# A minibinder for an arginine-rich site on a DinB family protein

A surface crowded with arginines is a difficult place to bind. Its charges are well solvated, so a partner must replace the water it displaces with suitable polar groups while also covering the few nonpolar side chains between them. The site considered here, on a DinB family protein from an Acidimicrobiales bacterium, poses this problem along an N-terminal loop and the adjoining helix.

Target sequence: MSDRYSKLAPRDLVITMRSLSRRFDEALGPVRSDPERFARRDELIDGASLTGHVEGLARHLGLLEQEIFKLTSEGDPVINGEALASTPPPAAVDRSIGLDAAQAALAASADAIGTRLDGVSSEQWSFRAPASNGIKVMLADVAQHAARVGAEGLRETQRLIDRI

Starting minibinder, 69 residues: MSLEEKEEFKEMLEIMFEAFKDYNRLGEFDPEFQKRFLEFIKETKKYDKKIAEEFEKRIKKVLEKNKKK

Modelled complex:
Amino acid sequence: MSDRYSKLAPRDLVITMRSLSRRFDEALGPVRSDPERFARRDELIDGASLTGHVEGLARHLGLLEQEIFKLTSEGDPVINGEALASTPPPAAVDRSIGLDAAQAALAASADAIGTRLDGVSSEQWSFRAPASNGIKVMLADVAQHAARVGAEGLRETQRLIDRI
Amino acid sequence: MSLEEKEEFKEMLEIMFEAFKDYNRLGEFDPEFQKRFLEFIKETKKYDKKIAEEFEKRIKKVLEKNKKK
């Protein structure tokens, strides 16, 4: 079962990560065109706002960008386990930067991940390093996780948009 | 098959479908990806025919939409 989970090639992930910017533009465009919905971008729905969700996603992809860079450029990296979480931890985001800046940060991290993965060798793809929780992780697994975070984050973005 | 295993199959199908849409939107042909995706859908049919057929329907819709370009 888990072997099927690793069926994505590096090119598949490069394509997926480089497309996230456009997909978020498509998802958020209708919100920006509708002043009533845009005014509600900071409204809390079950403890989260559209802006807050996009900010958290941008931060999570930023952590993954940092760890993918380490996995591809350092000899003995130790991976920050926070990046491997299923959802963004509610860590040190203490001031909203706003939806525009959050979306831009998200796109920049997604594009950077795609660009970094585009250059990896098959040896780098299988490279394993310890995470801060002691479990060894492979670059391939971290890259696939970034794609899951992006895809799940986009679906949740759409669900929040539908409710405002 | 456990509920967790079913969710993992569905999640992988969603990720592969997103990649499929991106390949098609960019006009990039990758026969190795298409083979892996179709094989994974066949495997999924063994465990959950309804989900596999849903994704087959989604794939056809994308191909018909892109045919107009």
């Amino acid at each position: 079962m888990s072997d099927r989970y690793s069926k994505l090639a590096p090119r598949d992930l490069v394509i997926t990560m480089r497309s996230l910017s456009r997909r978020f533009d498509e998802a958020l465009g209708p919100v920006r065109s509708d002043p009533e919905r845009f005014a509600r971008r900071d409204e809390l729905i079950d403890g989260a706002s559209l802006t807050g969700h996009v900010e958290g996603l941008a931060r999570h992809l930023g952590l993954l960008e940092q760890e993918i860079f380490k996995l591809t450029s350092e000899g003995d990296p130790v991976i920050n386990g926070e990046a491997l979480a299923s959802t963004p931890p509610p860590a040190a985001v203490d001031r909203s930067i706003g939806l525009d800046a959050a979306q831009a940060a998200l796109a920049a991290s997604a594009d950077a991940i795609g660009t970094r993965l585009d250059g990896v060798s098959s040896e780098q793809w299988s490279f394993r390093a310890p995470a801060s929780n002691g479990i060894k992780v492979m670059l391939a697994d971290v890259a696939q996780h970034a794609a899951r975070v992006g895809a799940e984050g986009l679906r949740e973005t759409q669900r929040l948009i539908d409710r405002i | 098959m456990s509920l967790e295993e079913k969710e993992e199959f569905k999640e992988m199908l969603e990720i592969m479908f997103e990649a499929f849409k991106d390949y098609n939107r960019l006009g990039e042909f990758d026969p190795e990806f298409q083979k892996r995706f179709l094989e994974f859908i066949k495997e999924t049919k063994k465990y959950d025919k309804k989900i596999a057929e849903e994704f087959e329907k989604r794939i056809k819709k994308v191909l018909e939409k892109n045919k107009k370009k």

All structures and changes in binding described here are computed, and none is measured. Each trial mutates the current lead, the best design up to that point, and is compared with it.

## Helix 2 and the target's N-terminal region

Trial 1, F33A, is predicted to bind worse. In the starting design, binder F33 in helix 2 packs against target D12. The alanine variant has no reliable pose, but the loss of a ring that helps enclose the aspartate is a plausible cause.

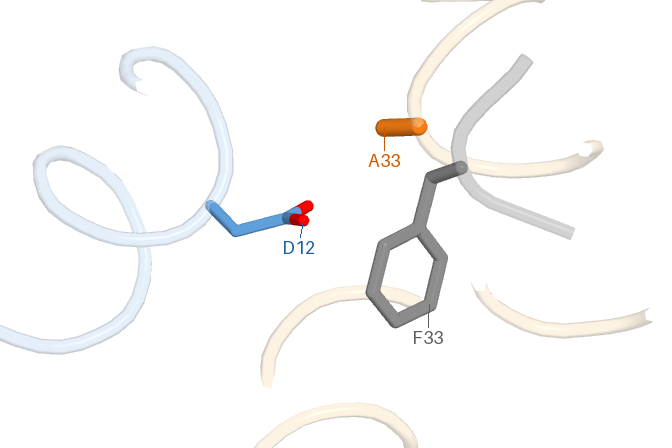
F33A near target D12, with the old side chain gray, the new one orange and target residues blue. In every panel, a dashed line is a polar contact in that particular model; the text follows the consensus of the predictions, so the two can differ.

In trial 2, Y47K leaves predicted binding about unchanged. Binder Y47, also in helix 2, rests on target M1, whereas the lysine makes no persistent contact. Binder F9 loses its packing on that methionine too, so contact with the target's very tip appears to contribute little. The starting design remains the current lead.

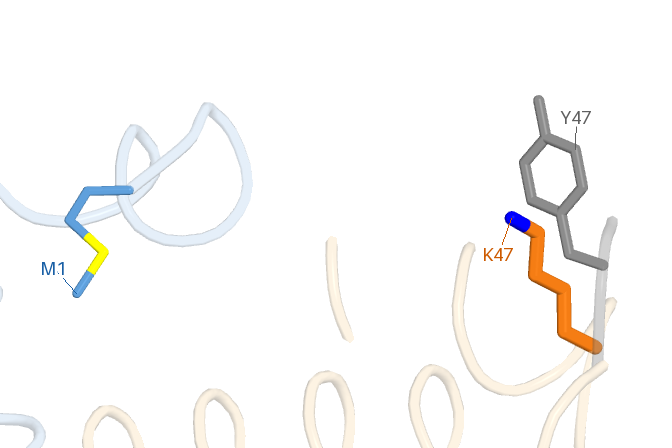
Y47K beside target M1.

Trial 3 introduces R36Y, which is computed to be unfavorable. Binder R36 forms a salt bridge from helix 2 to target D12, one of the few acidic groups at the site. Tyrosine cannot supply the matching charge, which may explain why the variant is not placed with confidence.

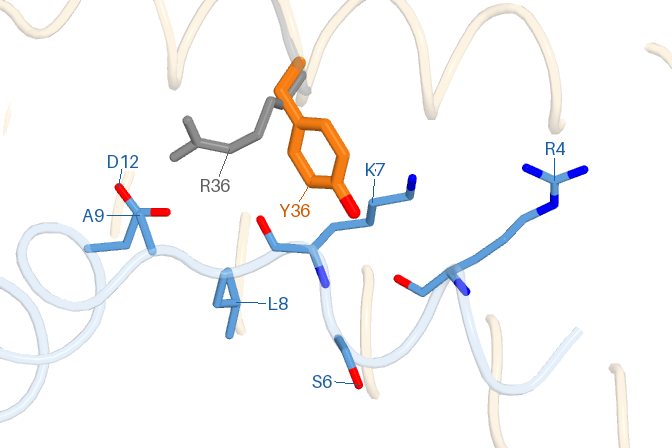
R36Y laid onto the earlier design's pose, near target K7, A9 and D12.

## The end of helix 1 and the following loop

With R25E, trial 4 is predicted to bind better and becomes the current lead. Binder R25, late in helix 1, packs on target R22, bringing like charges together. Glutamate keeps the packing without forming a salt bridge, so relief of repulsion is the likely benefit. Farther back along the helix, binder E11 and M12 gain packing on target R4, and E11 also pairs with its charge.

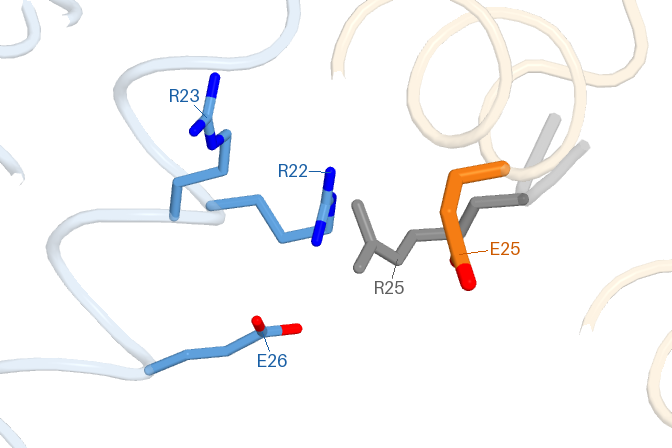
R25E with target R22, R23 and E26.

Trial 5, D30E, is computed to be strongly unfavorable. Binder D30 lies in the loop after helix 1, close to the like charge of target D12. Glutamate preserves that charge and adds only a methylene, yet no dependable pose emerges. The contacts do not explain so large an effect, although the loop's shape may depend on the shorter side chain.

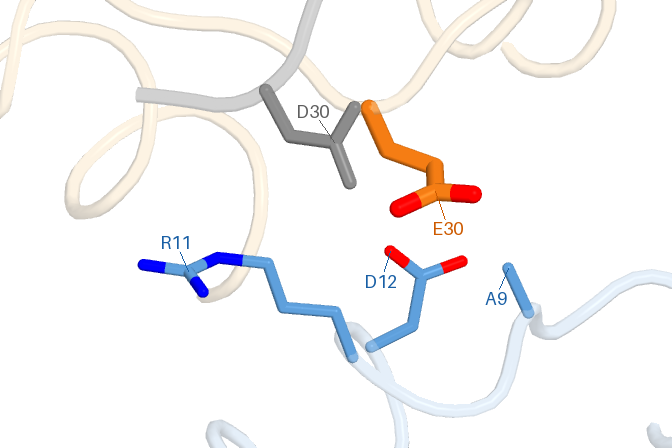
D30E with target A9, R11 and D12.

Trial 6 combines E8K/E28M/R36E and is predicted to bind much worse, with an uncertain pose. In the current lead, binder E8 only grazes target M1 and R4. Binder E28, in the loop, forms salt bridges with target R11 and R18 and packs on target I15. Binder R36 pairs with target D12 and hydrogen-bonds to the backbone of target K7. Methionine removes the charge facing the arginines, and E36 would set one acid against another. Either could be costly, but the effects cannot be separated.

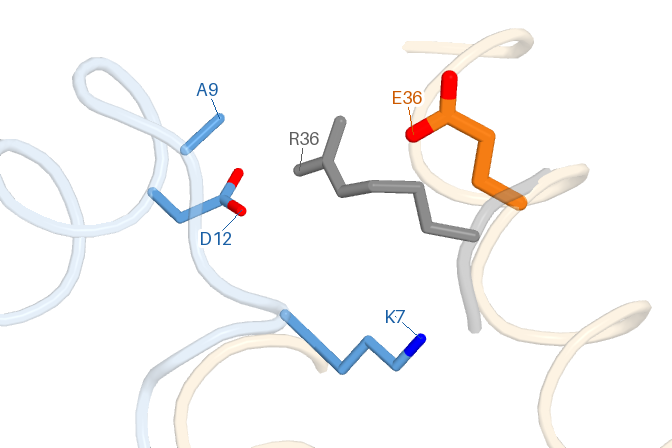
R36E laid onto the earlier design's pose, near target K7, A9 and D12.

## The early turns of helix 1

The mutation in trial 7, F9M, is computed to be highly unfavorable. Binder F9 packs on target M1, and the variant cannot be positioned reliably. That contact is lost at no evident cost in trial 2, so it hardly accounts for this result. The ring may instead support the binder's own fold.

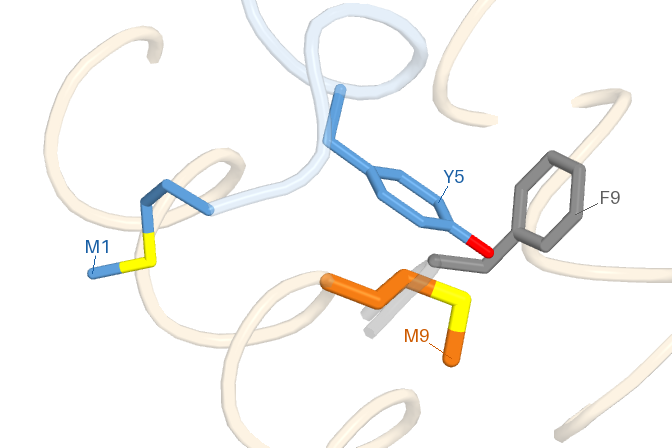
F9M with target M1 and Y5.

For M16A, in trial 8, predicted binding is far worse. Binder M16 lies against target K7, whose long aliphatic stem offers a nonpolar surface. No trustworthy pose is available for the variant, but alanine is probably too short to provide the same packing.

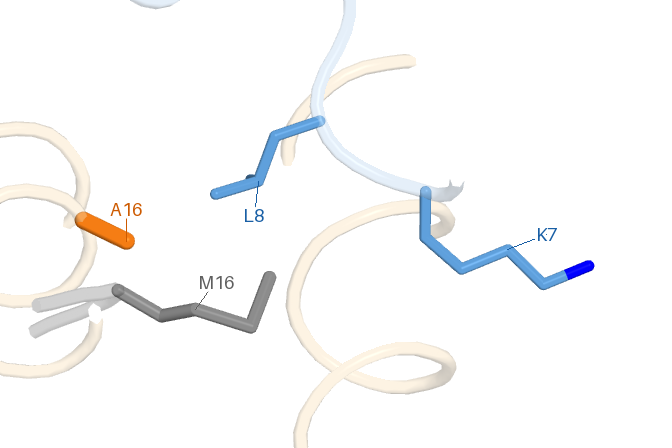
M16A with target K7 and L8.

Trial 9 tests E8L/D30S/R36K, a set computed to be strongly unfavorable. Binder E8 has only marginal contact, and serine removes the charge of binder D30 from beside target D12. Lysine keeps the positive charge at binder position 36, though it may not reach both target D12 and the K7 backbone as arginine's branched group does. With the pose unresolved and the mutations combined, none can be singled out.

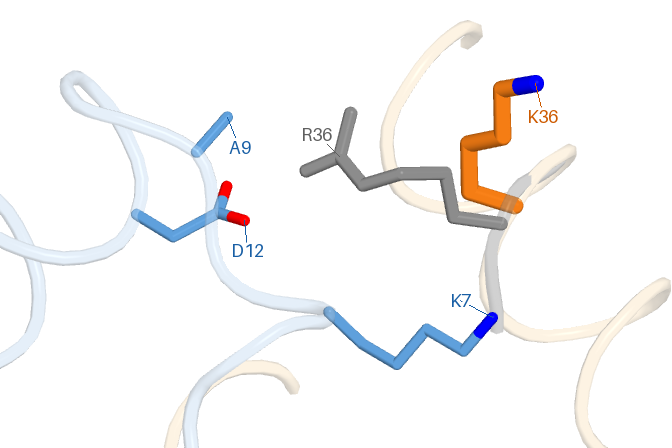
R36K laid onto the earlier design's pose, near target K7, A9 and D12.

E8W alone, in trial 10, is predicted to bind worse. Binder E8 sits at the rim of the interface, just brushing target M1 and R4, and the tryptophan variant yields no convincing pose. Such light contacts explain little. Losing an acid near a basic stretch of the target is one possibility.

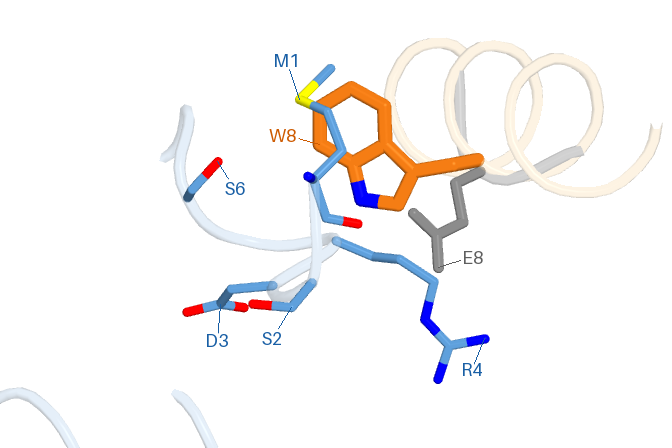
E8W laid onto the earlier design's pose, near target M1, S2, D3, R4 and S6.

In trial 11, M12Q/E25S/D30P is computed to be very unfavorable. Binder M12 packs on target M1, R4 and K7, where glutamine would offer a more polar surface. Serine shortens the binder side chain that meets target R22, and proline constrains the loop backbone near target D12. The variant lacks a well-defined pose, and any of these changes could be responsible.

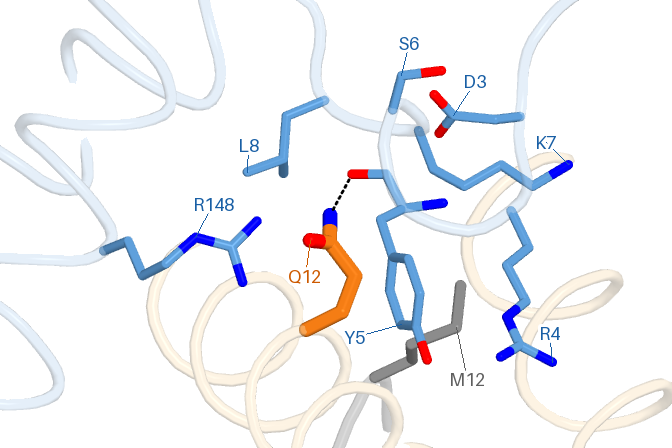
M12Q with target R4, Y5, K7 and L8.

## Helix 1 along the target's helix

Trial 12, E25Y, is computed to be favorable and is carried forward. Like the glutamate, binder Y25 packs on target R22. New backbone hydrogen bonds join binder E18 to target R23 and binder F29 to target R11. A negative charge at position 25 thus appears unnecessary. The results for arginine, glutamate and tyrosine suggest that it should avoid positive charge and offer a broad surface, as an aromatic ring does for an arginine.

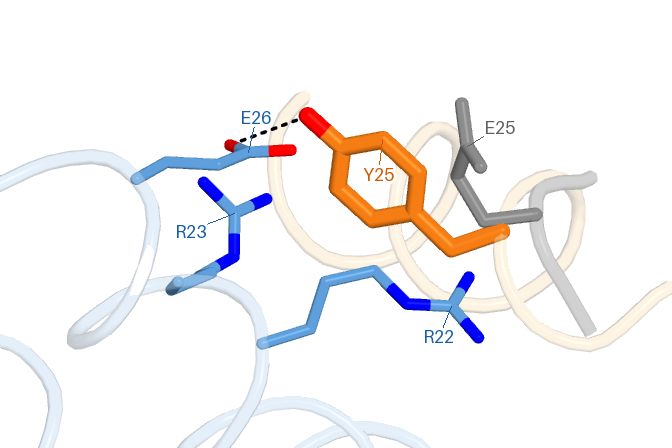
E25Y with target R22, R23 and E26.

The variant in trial 13, L26A, is predicted to bind much worse. Binder L26 packs on target I15 and R18, while alanine holds no steady contact with either. Binder E28 also loses its salt bridge to target R18, and binder E18 its backbone hydrogen bond to target R23. A side chain large enough to reach the target here seems to steady the surrounding polar interactions.

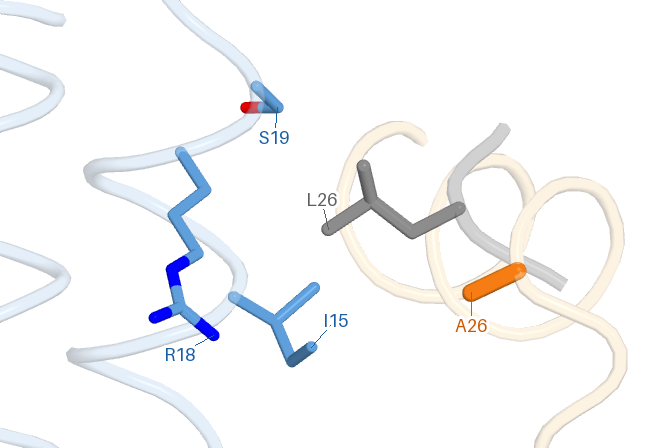
L26A with target I15, R18 and S19.

Trial 14 brings together E18Y/L26A/R36N and is computed to be strongly unfavorable. Tyrosine cannot form the salt bridge from binder E18 to target R23, nor asparagine the one from binder R36 to target D12. The variant is not reliably placed. Since L26A alone carries a large penalty, this trial says little about the other mutations.

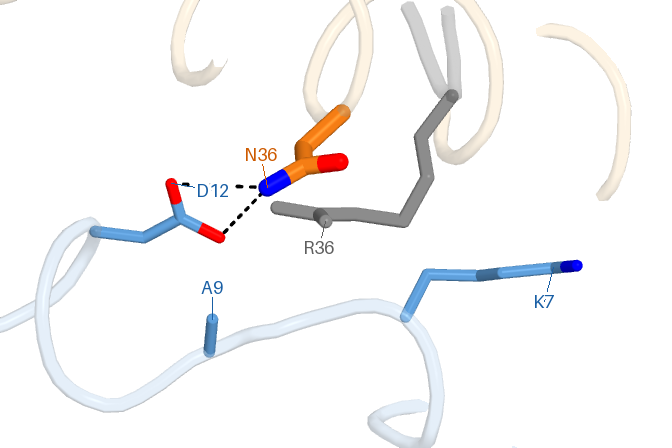
R36N with target K7, A9 and D12.

With E8D/M12Y/E18Y, trial 15 is predicted to bind far worse. In the current lead, binder E8 hydrogen-bonds to target S2 and packs on target R4, binder M12 packs on target R4 and K7, and binder E18 pairs with target R23. The mutations shorten the first, put a rigid ring at the second and neutralize the third. No credible pose results, and their individual costs remain unknown.

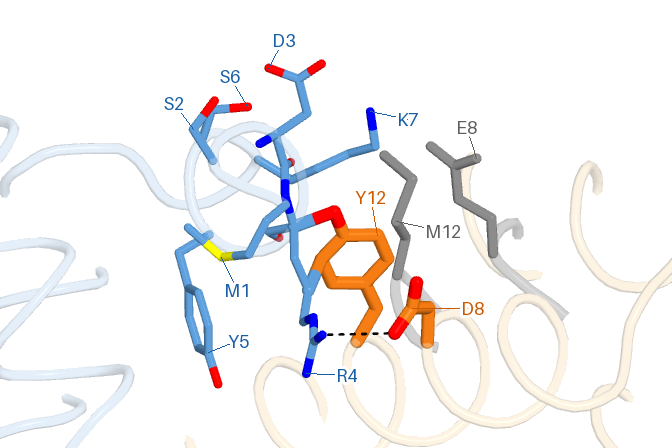
M12Y and E8D with target M1, S2, R4 and K7.

Trial 16 applies A19V/L26H/K50E, which is predicted to bind better and becomes the current lead. Binder A19 makes only glancing contact with target L8, I15 and T16, whereas valine packs on target L8 and D12. Binder H26 retains leucine's packing on target I15 and R18 and adds a hydrogen bond to target S19. Binder position 50, in helix 3, has no lasting target contact before or after. Binder E28 gives up its packing on target I15, and binder F29 its backbone hydrogen bond to target R11. Fuller packing and the added hydrogen bond plausibly outweigh these losses, but no mutation is isolated.

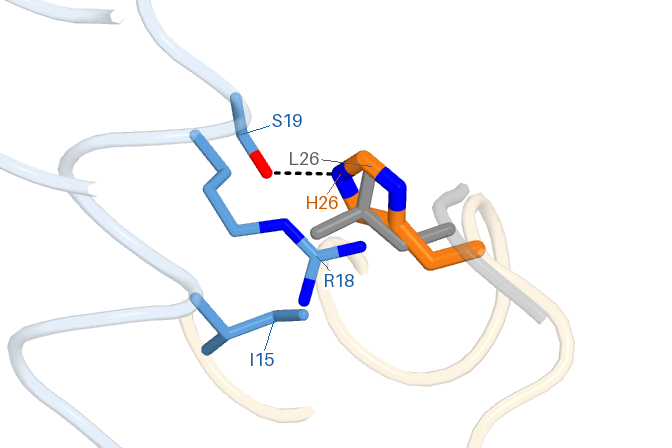
L26H with target I15, R18 and S19.

In trial 17, E14Q/M16F/D22A is computed to be highly unfavorable. Binder D22 forms salt bridges with target R22 and R23, hydrogen-bonds to target S19, and packs on target I15 and S19. Alanine keeps only the I15 packing. Binder F16 fails to maintain methionine's contact with target K7, while binder Q14 gains packing on target R155.

The neighbors shift as well. Binder Y25 packs on and hydrogen-bonds to target E26, and binder H26 trades target S19 for the R18 backbone. The binder's E28 salt bridge to target R18 and E18 backbone hydrogen bond to target R23 disappear. Removing the well-connected aspartate is a likely cause of the outcome, although the other mutations may contribute.

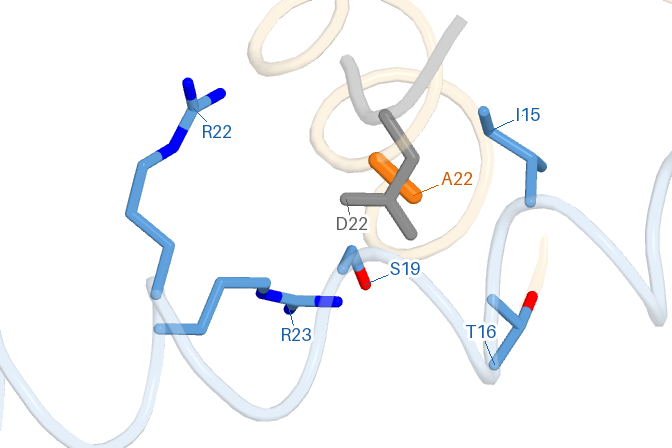
D22A with target I15, T16, S19, R22 and R23.

## The interface as a whole

The best design overall is that of trial 16. It differs from the start by A19V/R25Y/L26H/K50E and is predicted to bind far better, with a confidently modelled interface.

Final sequence: MSLEEKEEFKEMLEIMFEVFKDYNYHGEFDPEFQKRFLEFIKETKKYDKEIAEEFEKRIKKVLEKNKKK

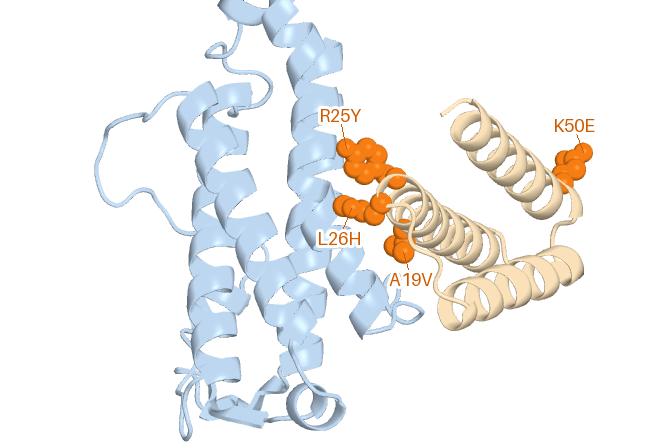
The final complex, with the target pale blue, the binder pale orange and side chains that differ from the start as orange spheres.

The predictions favor acidic binder residues facing the target's arginines: E11 at R4, E18 at R23, D22 at R22 and R23, and E28 and D30 around R11, with E28 also reaching R18. These assignments rest mainly on modelled contacts and combined mutations. Target D12 calls for different partners, namely the positive charge of binder R36, the ring of binder F33 and hydrogen bonds from binder Y23, which is itself untested.

Between these polar groups, the models favor nonpolar binder residues M12, I15, M16 and V19 along the target's R4-to-L8 stretch. Binder position 25 does best with an aromatic ring against target R22. Position 26 needs enough bulk to reach target I15 and R18, and histidine there can also hydrogen-bond to target S19.

In the binder, the predictions argue against positive charge at 25, truncation at 16, 26 or 33, and tryptophan at 8 or tyrosine at 36. They also favor keeping F9 and D30, where even conservative replacements are computed to be costly.